# Fitting a minibinder to a helical face of a rubrerythrin-domain protein

How can a small protein hold on to a surface that mixes charged, polar and greasy side chains? That is the problem posed by a helical face of a rubrerythrin diiron-binding domain-containing protein from unclassified Bacteroidota. Arginines and amides surround a few hydrophobic residues, and any polar group that a binder covers gives up water and needs a new partner.

Target sequence, possibly one domain of the protein: MKTLNSKDDALHFAMRNAQECANLFNRLAHNARNTRLKRTFSNYAREEFAQVVSLSRLRQTSHDEVPEELFAGIEINGQLNGYHGEDELKYNEILEIAMRKIRLALKLYLEMASRSSDNDLRDVFKSMAVKENTHKLGVEAEYNDSLLLC

Starting 66-residue minibinder: SRAGRSPAAEEVWEFLKESAEVLRGRDTLEEAREEMEENLGEARPVLSEAHREDARREAERILRGR

Structure prediction before any mutation:
Amino acid sequence: MKTLNSKDDALHFAMRNAQECANLFNRLAHNARNTRLKRTFSNYAREEFAQVVSLSRLRQTSHDEVPEELFAGIEINGQLNGYHGEDELKYNEILEIAMRKIRLALKLYLEMASRSSDNDLRDVFKSMAVKENTHKLGVEAEYNDSLLLC
Amino acid sequence: SRAGRSPAAEEVWEFLKESAEVLRGRDTLEEAREEMEENLGEARPVLSEAHREDARREAERILRGR
């Protein structure tokens, strides 16, 4: 269990999680069984990196516009499941890790959106959540397909 | 070399390098370059054109395995 205690810590954690998703999607694109999946996962990777950039901008935005209370007391189940970034991973293992990281990101963005009283800020977090949901559905579909092909 | 905590922009640059390391495994160098250019484009809001050019050069070295 980990509690995020500041705007900087929370947004840095979210940035790290998004970059890890981008890395996982690029690995999935490399190992994709057809060109459509390769393009899909390449797009997901780029979109996750776009979220890294959006979160970076929020870190640099003034406390008047992105206040500390949005981030107070956010609890993270602190396990990123014991995986290390250097570990050799099979295709299905990459999908499983990606699903967990995407669900974490979705929870964080929806929580931050729910705490935002400013319409523009709330829309930023909602937009991030919508993209994560699209990624979730795509990963789940591929995971289910990979189980049927076994 | 930055004093104290790096700005979030420096972390974006480090993350671009992580992406390049993963993209190095793509089918062709040209495919990896194409994807890297898309990521560089996403970085425009936080990296200046000069910083993106520096990142492009570094990414090229990584993609080539040098």

All structures and changes in binding described here come from calculation, and none has been measured.

The binder's first helix runs past target M15, Q19 and N23, its second helix faces target R46 and F49, and the loop between them approaches target H30. Each candidate is compared with the parent sequence, the best design up to that point. Mutations are always in the binder.

## P7->S and V22->Y

What follows from P7->S and V22->Y, both in the first helix? The predicted effect is negative. Position 7 has no lasting target contact in either form. Binder V22 rests against target N23 and N26, whereas tyrosine reaches only N23. The ring may fit this polar patch poorly, though the proline mutation could also contribute.

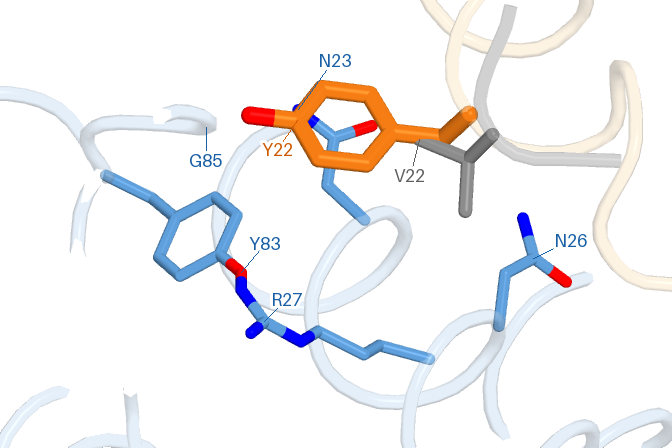
V22->Y near target N23, N26 and R27, with the old side chain gray, the new one orange and target residues blue. Here and below, any dashes link polar atoms that lie close in one sampled model; the text counts only contacts that most of the models share.

## N39->Y

How does N39->Y fare in the second helix? Predicted binding is much stronger. The asparagine touches only target F49. Tyrosine keeps that contact, lies against target R46 and hydrogen-bonds to target N26. Its ring probably suits the neighboring aromatic and arginine side chains, while its hydroxyl reaches a polar partner. This candidate becomes the parent sequence.

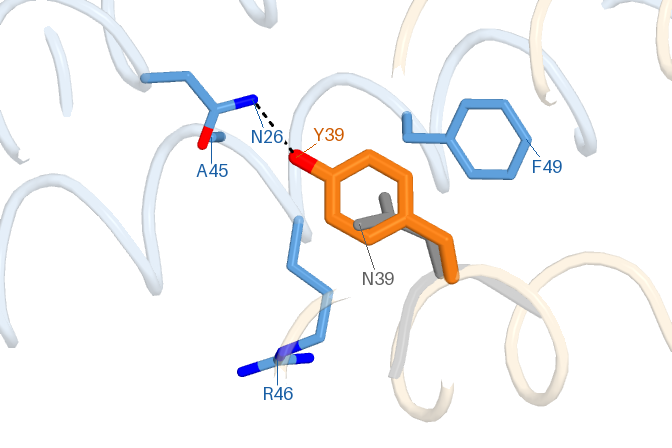
N39->Y among target N26, A45, R46 and F49.

## S19->L and V46->A

What if S19->L in the first helix accompanies V46->A in the loop after the second? The candidate underperforms badly in silico and has no reliable placement on the target. In the parent, S19 hydrogen-bonds to target Q19, and V46 covers target V53 and R57. Leucine may crowd the first spot, or alanine may underfill the second.

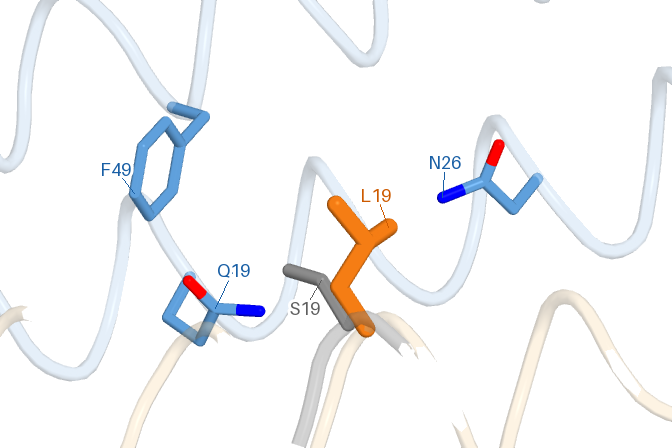
S19->L overlaid on the parent's pose, with target Q19, N26 and F49.

## L16->M, E18->D and E42->M

How do L16->M and E18->D in the first helix combine with E42->M in the second? The calculation strongly disfavors them. Both methionines still touch the same target residues, although position 42 gives up its salt bridge to target R46. Aspartate, one carbon shorter than glutamate, loses the salt bridge to target R16 and the hydrogen bond to target N23. Lost reach is a plausible cause, but it is not isolated here.

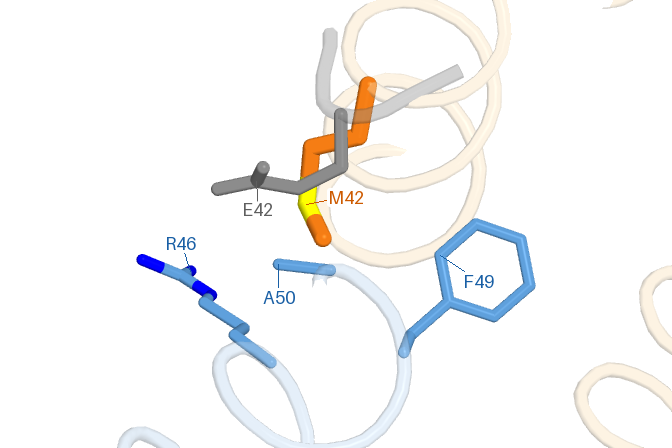
E42->M beside target R46, F49 and A50.

## E18->R and S19->T

What do the adjacent mutations E18->R and S19->T do? Predicted binding is far weaker. Arginine replaces the acid paired with target R16 and finds no stable contact, while threonine loses the hydrogen bond to target Q19. The binder shifts, pulling its F15 away from target M15, R16 and V52. Charge repulsion and crowding by the added methyl group could each play a part.

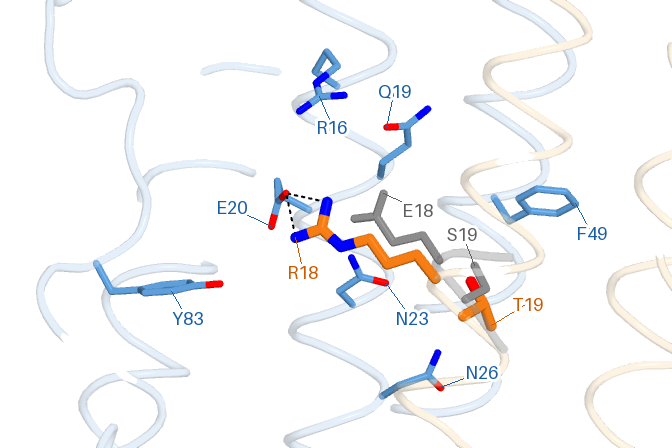
E18->R and S19->T near target R16, Q19, N23 and N26.

## A8->L and V22->I

What comes of enlarging two first-helix side chains with A8->L and V22->I? The pair is predicted to be highly damaging. Binder A8 sits against target S56 and Q60, with a backbone hydrogen bond to S56. Leucine leaves S56 and touches target R59 and Q60. Isoleucine adds target R27 to the valine's contacts, but binder R26 loses its hydrogen bond to target N26. Extra bulk may disturb the close fit at either position.

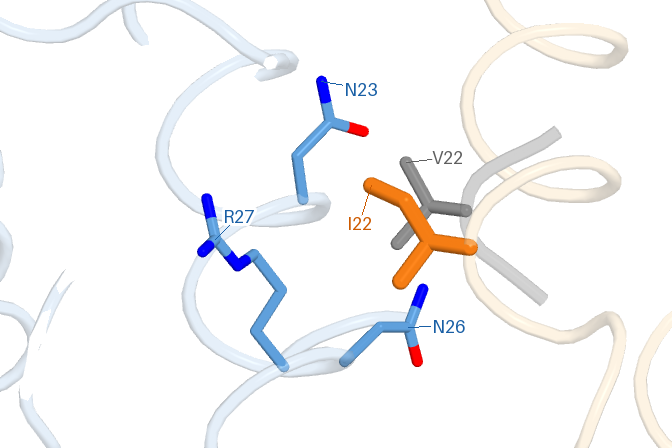
V22->I beside target N23, N26 and R27.

## E11->R and F15->I

How does the first helix respond to E11->R with F15->I? The predicted effect is strongly negative, and no dependable complex emerges. The parent's E11 forms a salt bridge with target R59 and a hydrogen bond with target H12. Its F15 spreads across target M15, R16, Q19 and V52. Either the reversed charge or the shorter, branched side chain could be responsible.

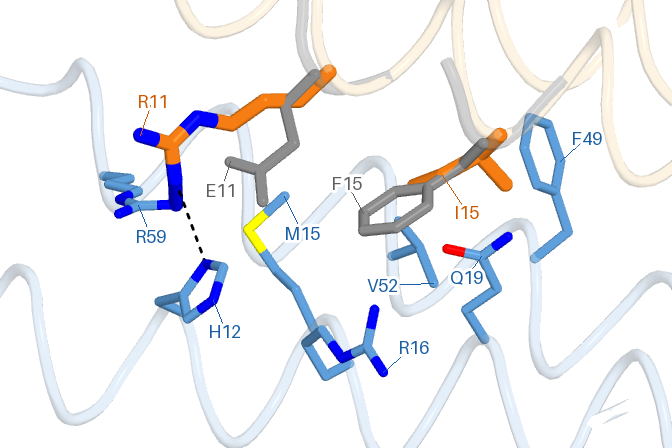
F15->I and E11->R with target H12, M15, R16, Q19, V52 and R59.

## G25->N and A43->F

What happens with G25->N at the end of the first helix and A43->F in the second? This candidate falls far below the parent in silico. The glycine's backbone hydrogen bond to target H30 disappears, as does the salt bridge from binder D27 to target K38. Binder A43 only grazes target F49 and V53, and phenylalanine finds no lasting contact. Either larger residue may unseat its neighbors.

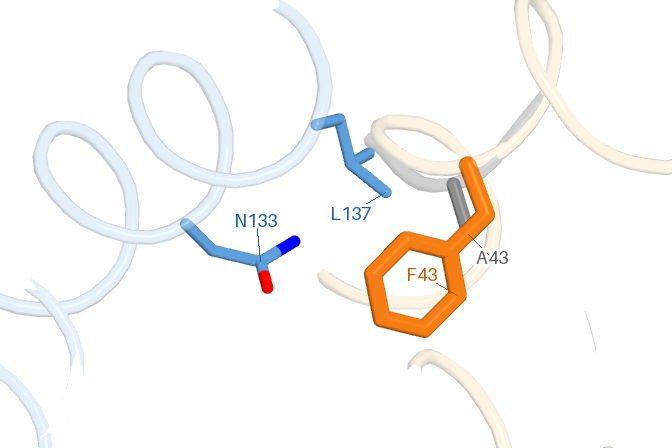
A43->F with target N133 and L137, the old binder overlaid on the new pose.

## G25->Y

What does G25->Y do alone? It is heavily disfavored by the calculation, which cannot place the binder with confidence. Glycine takes little room and allows backbone angles that other residues resist. Either property might let it reach target H30, which would also fit the result with asparagine.

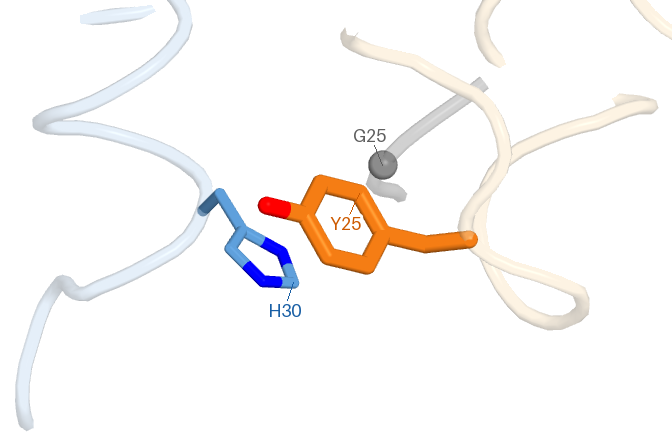
G25->Y overlaid on the parent's pose, next to target H30.

## E11->R

And E11->R on its own? Predicted binding drops sharply, with no trustworthy pose. A positive side chain replaces the acid paired with target R59, so repulsion is the likely cause. Because this mutation is enough by itself, the earlier double mutant says little about F15->I.

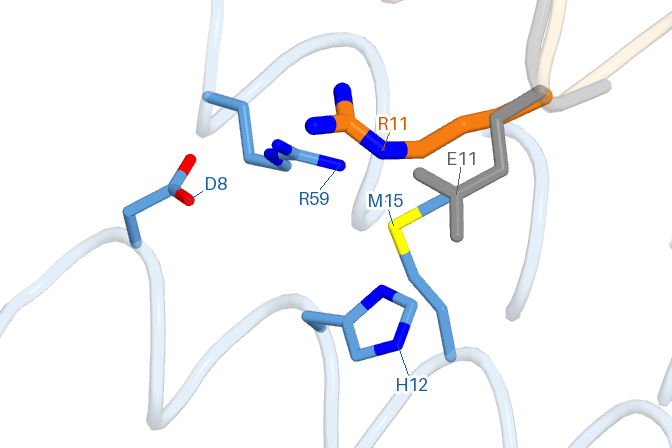
E11->R overlaid on the parent's pose, with target D8, H12, M15 and R59.

## V12->I, E31->D and V46->A

How do the conservative mutations V12->I, E31->D and V46->A add up? Together they are predicted to be severely damaging, and the binder's placement becomes uncertain. In the parent, first-helix V12 and loop V46 both touch target V53, while second-helix E31 pairs with target K38. V46->A now appears in two heavily disfavored candidates, which makes it a suspect without proving its role.

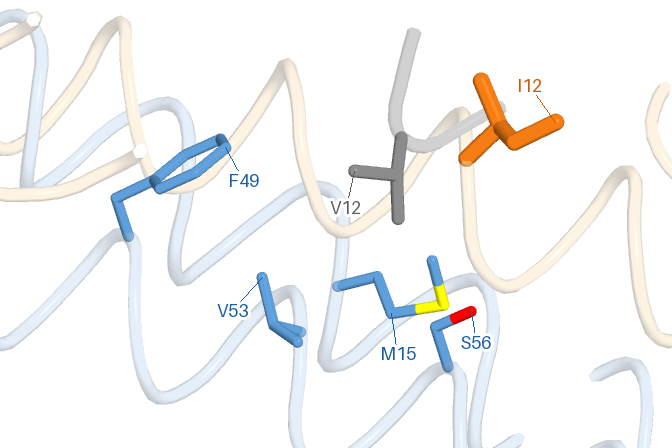
V12->I overlaid on the parent's pose, with target M15, F49, V53 and S56.

## E11->D and E38->A

What results from shortening one acid, E11->D, and removing another, E38->A? The candidate outperforms the parent in silico. Aspartate keeps the salt bridge to target R59 but drops the contacts with target H12 and M15, suggesting that charge matters most here. In the second helix, alanine touches target R46 just as glutamate does. The credit cannot be divided, and both mutations enter the parent sequence.

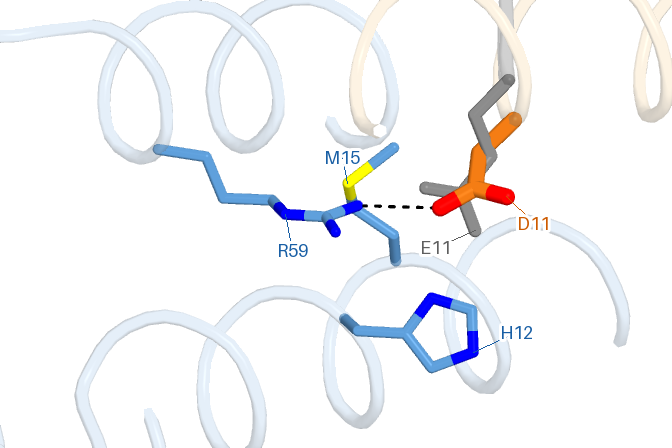
E11->D near target H12, M15 and R59.

## R26->V

What is the effect of R26->V in the connecting loop? It is strongly negative in the prediction, leaving no well-defined complex. The arginine hydrogen-bonds to target N26 and S42, despite lying near the like charge of target K38. Short, branched valine offers no such side-chain bonds and may also change the loop's shape.

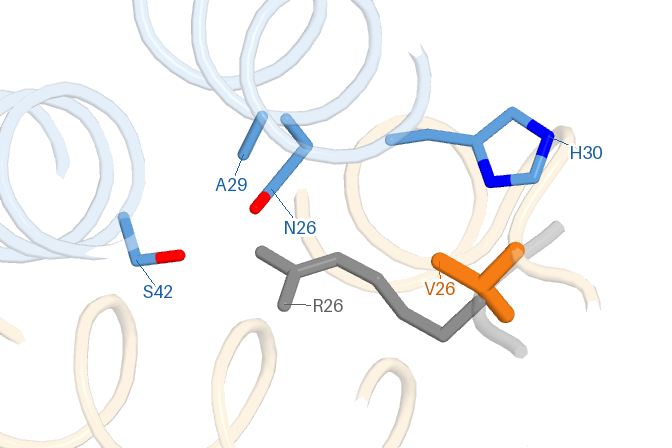
R26->V overlaid on the parent's pose, with target N26, A29, H30 and S42.

## R26->L and E42->K

How does R26->L fare alongside E42->K? Predicted binding is much weaker, again without a reliable pose. Leucine removes the arginine's polar end. Lysine replaces an acid resting on target F49 and would bring positive charge near target R46. Either could account for the result.

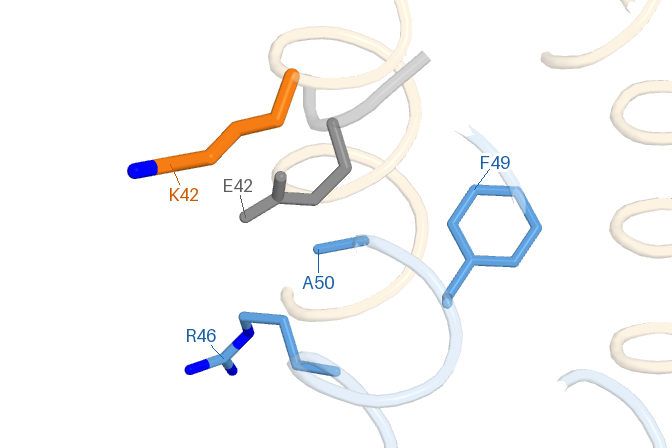
E42->K overlaid on the parent's pose, with target R46, F49 and A50.

## W13->F, K17->L and E42->L

What do W13->F and K17->L in the first helix yield with E42->L? The combination is predicted to be advantageous. Positions 13 and 17 make no persistent target contact before or after. Leucine at 42 covers target R46, F49 and A50, where the parent's glutamate touches only F49. Better hydrophobic packing may help, but methionine makes the same contacts in a disfavored candidate, so the accompanying mutations may matter too. All three are carried forward.

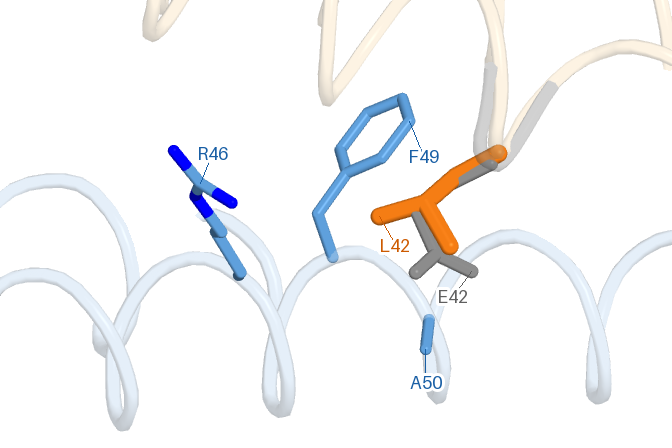
E42->L against target R46, F49 and A50.

## D11->N and R26->F

What if D11->N and R26->F each remove a charge? The calculation disfavors this by a wide margin. Asparagine loses the salt bridge to target R59. Phenylalanine trades the arginine's hydrogen bonds for packing against target K38, R39 and S42. The binder moves, and its A8 leaves target S56 and R59. The new packing apparently does not make up for these losses.

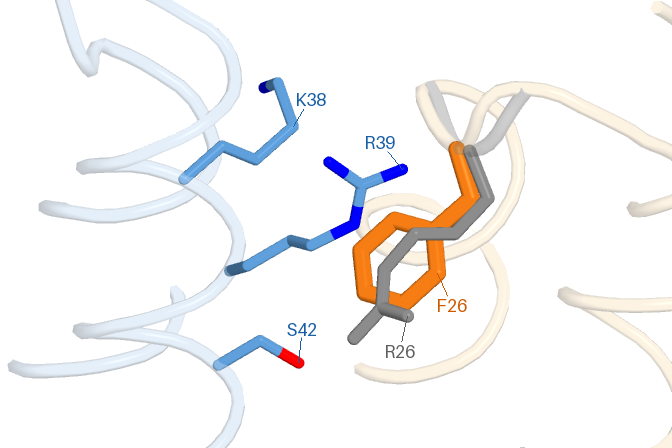
R26->F with target K38, R39 and S42, the old binder overlaid on the new pose.

## S19->G

How does S19->G compare with the parent? It is predicted to be tolerated, with little change. Glycine loses the hydrogen bond to target Q19 and only brushes target Q19 and N23. That bond therefore seems dispensable, and the disfavored leucine and threonine candidates suggest that size may matter more. The parent keeps serine.

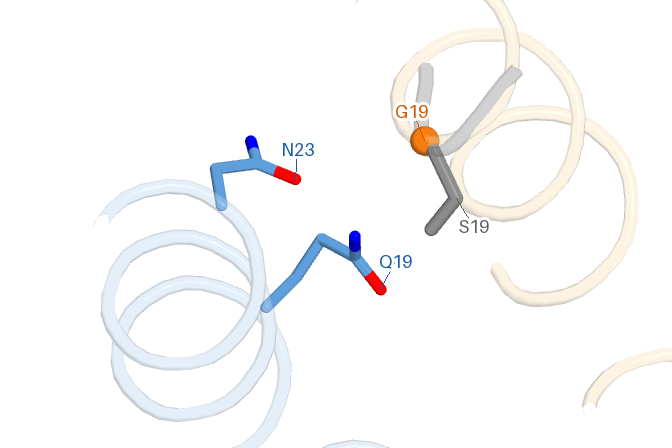
S19->G beside target Q19 and N23.

## F15->M

What does F15->M change? Predicted binding stays about the same. Methionine touches target M15, R16, Q19 and V52, just as phenylalanine does. A flexible hydrophobic chain seems able to stand in for the ring, though with no clear gain, phenylalanine stays.

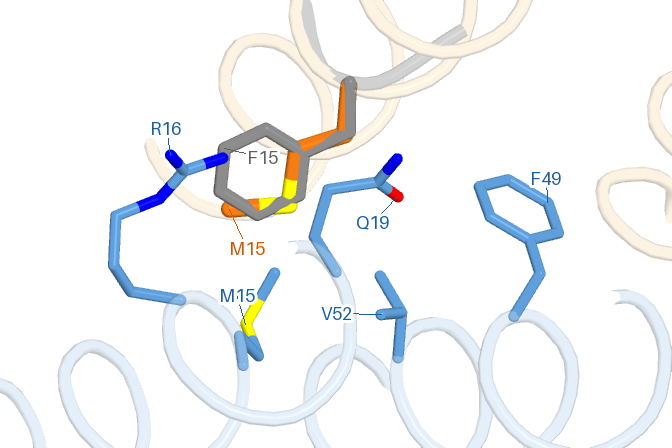
F15->M among target M15, R16, Q19, F49 and V52.

## E31->R and Y39->L

What follows from E31->R and Y39->L in the second helix? The predicted effect is roughly neutral, so neither is kept. Arginine loses the salt bridge to target K38. Leucine still lies against target R46 and F49 but cannot hydrogen-bond to target N26, hinting that packing supplies much of tyrosine's benefit. Binder R26 also loses its hydrogen bonds to target N26 and S42, while its backbone takes over the bond to target H30 from binder G25. Those arginine bonds alone therefore cannot explain the sensitivity of position 26.

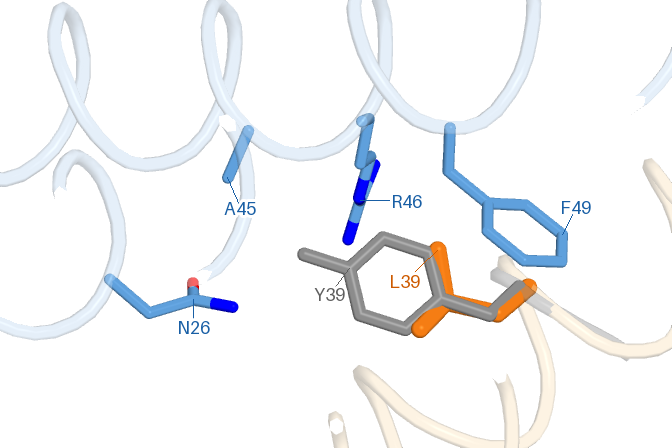
Y39->L with target N26, A45, R46 and F49.

## The resulting design

The best design carries E11->D, W13->F, K17->L, E38->A, N39->Y and E42->L. Its interface is modelled with confidence, and its predicted binding is far stronger than that of the starting design.

Final sequence: SRAGRSPAAEDVFEFLLESAEVLRGRDTLEEAREEMEAYLGLARPVLSEAHREDARREAERILRGR

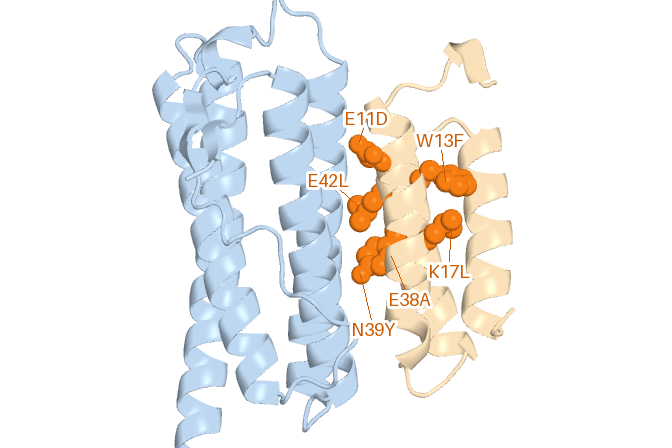
The whole final complex, with the target pale blue, the binder pale orange and side chains that differ from the start as orange spheres.

## What this target wants from a binder

The predictions favor hydrophobic cover around target R46 and F49. Tyrosine at binder position 39 gives the clearest gain, and leucine at 42 accompanies a further one. Binder position 15 accepts phenylalanine or methionine against target M15 and V52, and the favored designs keep binder V46 against target V53 and R57.

Around these patches, the predictions favor an acid at binder position 11 facing target R59, and glycine at 25 with arginine at 26 where the binder turns past target H30. With less certainty, they favor glutamate at 18 to reach target R16, a small residue at 19, alanine at 8 and valine at 22.

The clearest mutations to avoid are arginine at 11, tyrosine at 25 and valine at 26, each predicted to be very damaging alone. Positive charge at 18 or 42 and added bulk at 8, 19 or 22 also look unfavorable, though that evidence comes only from combined mutations.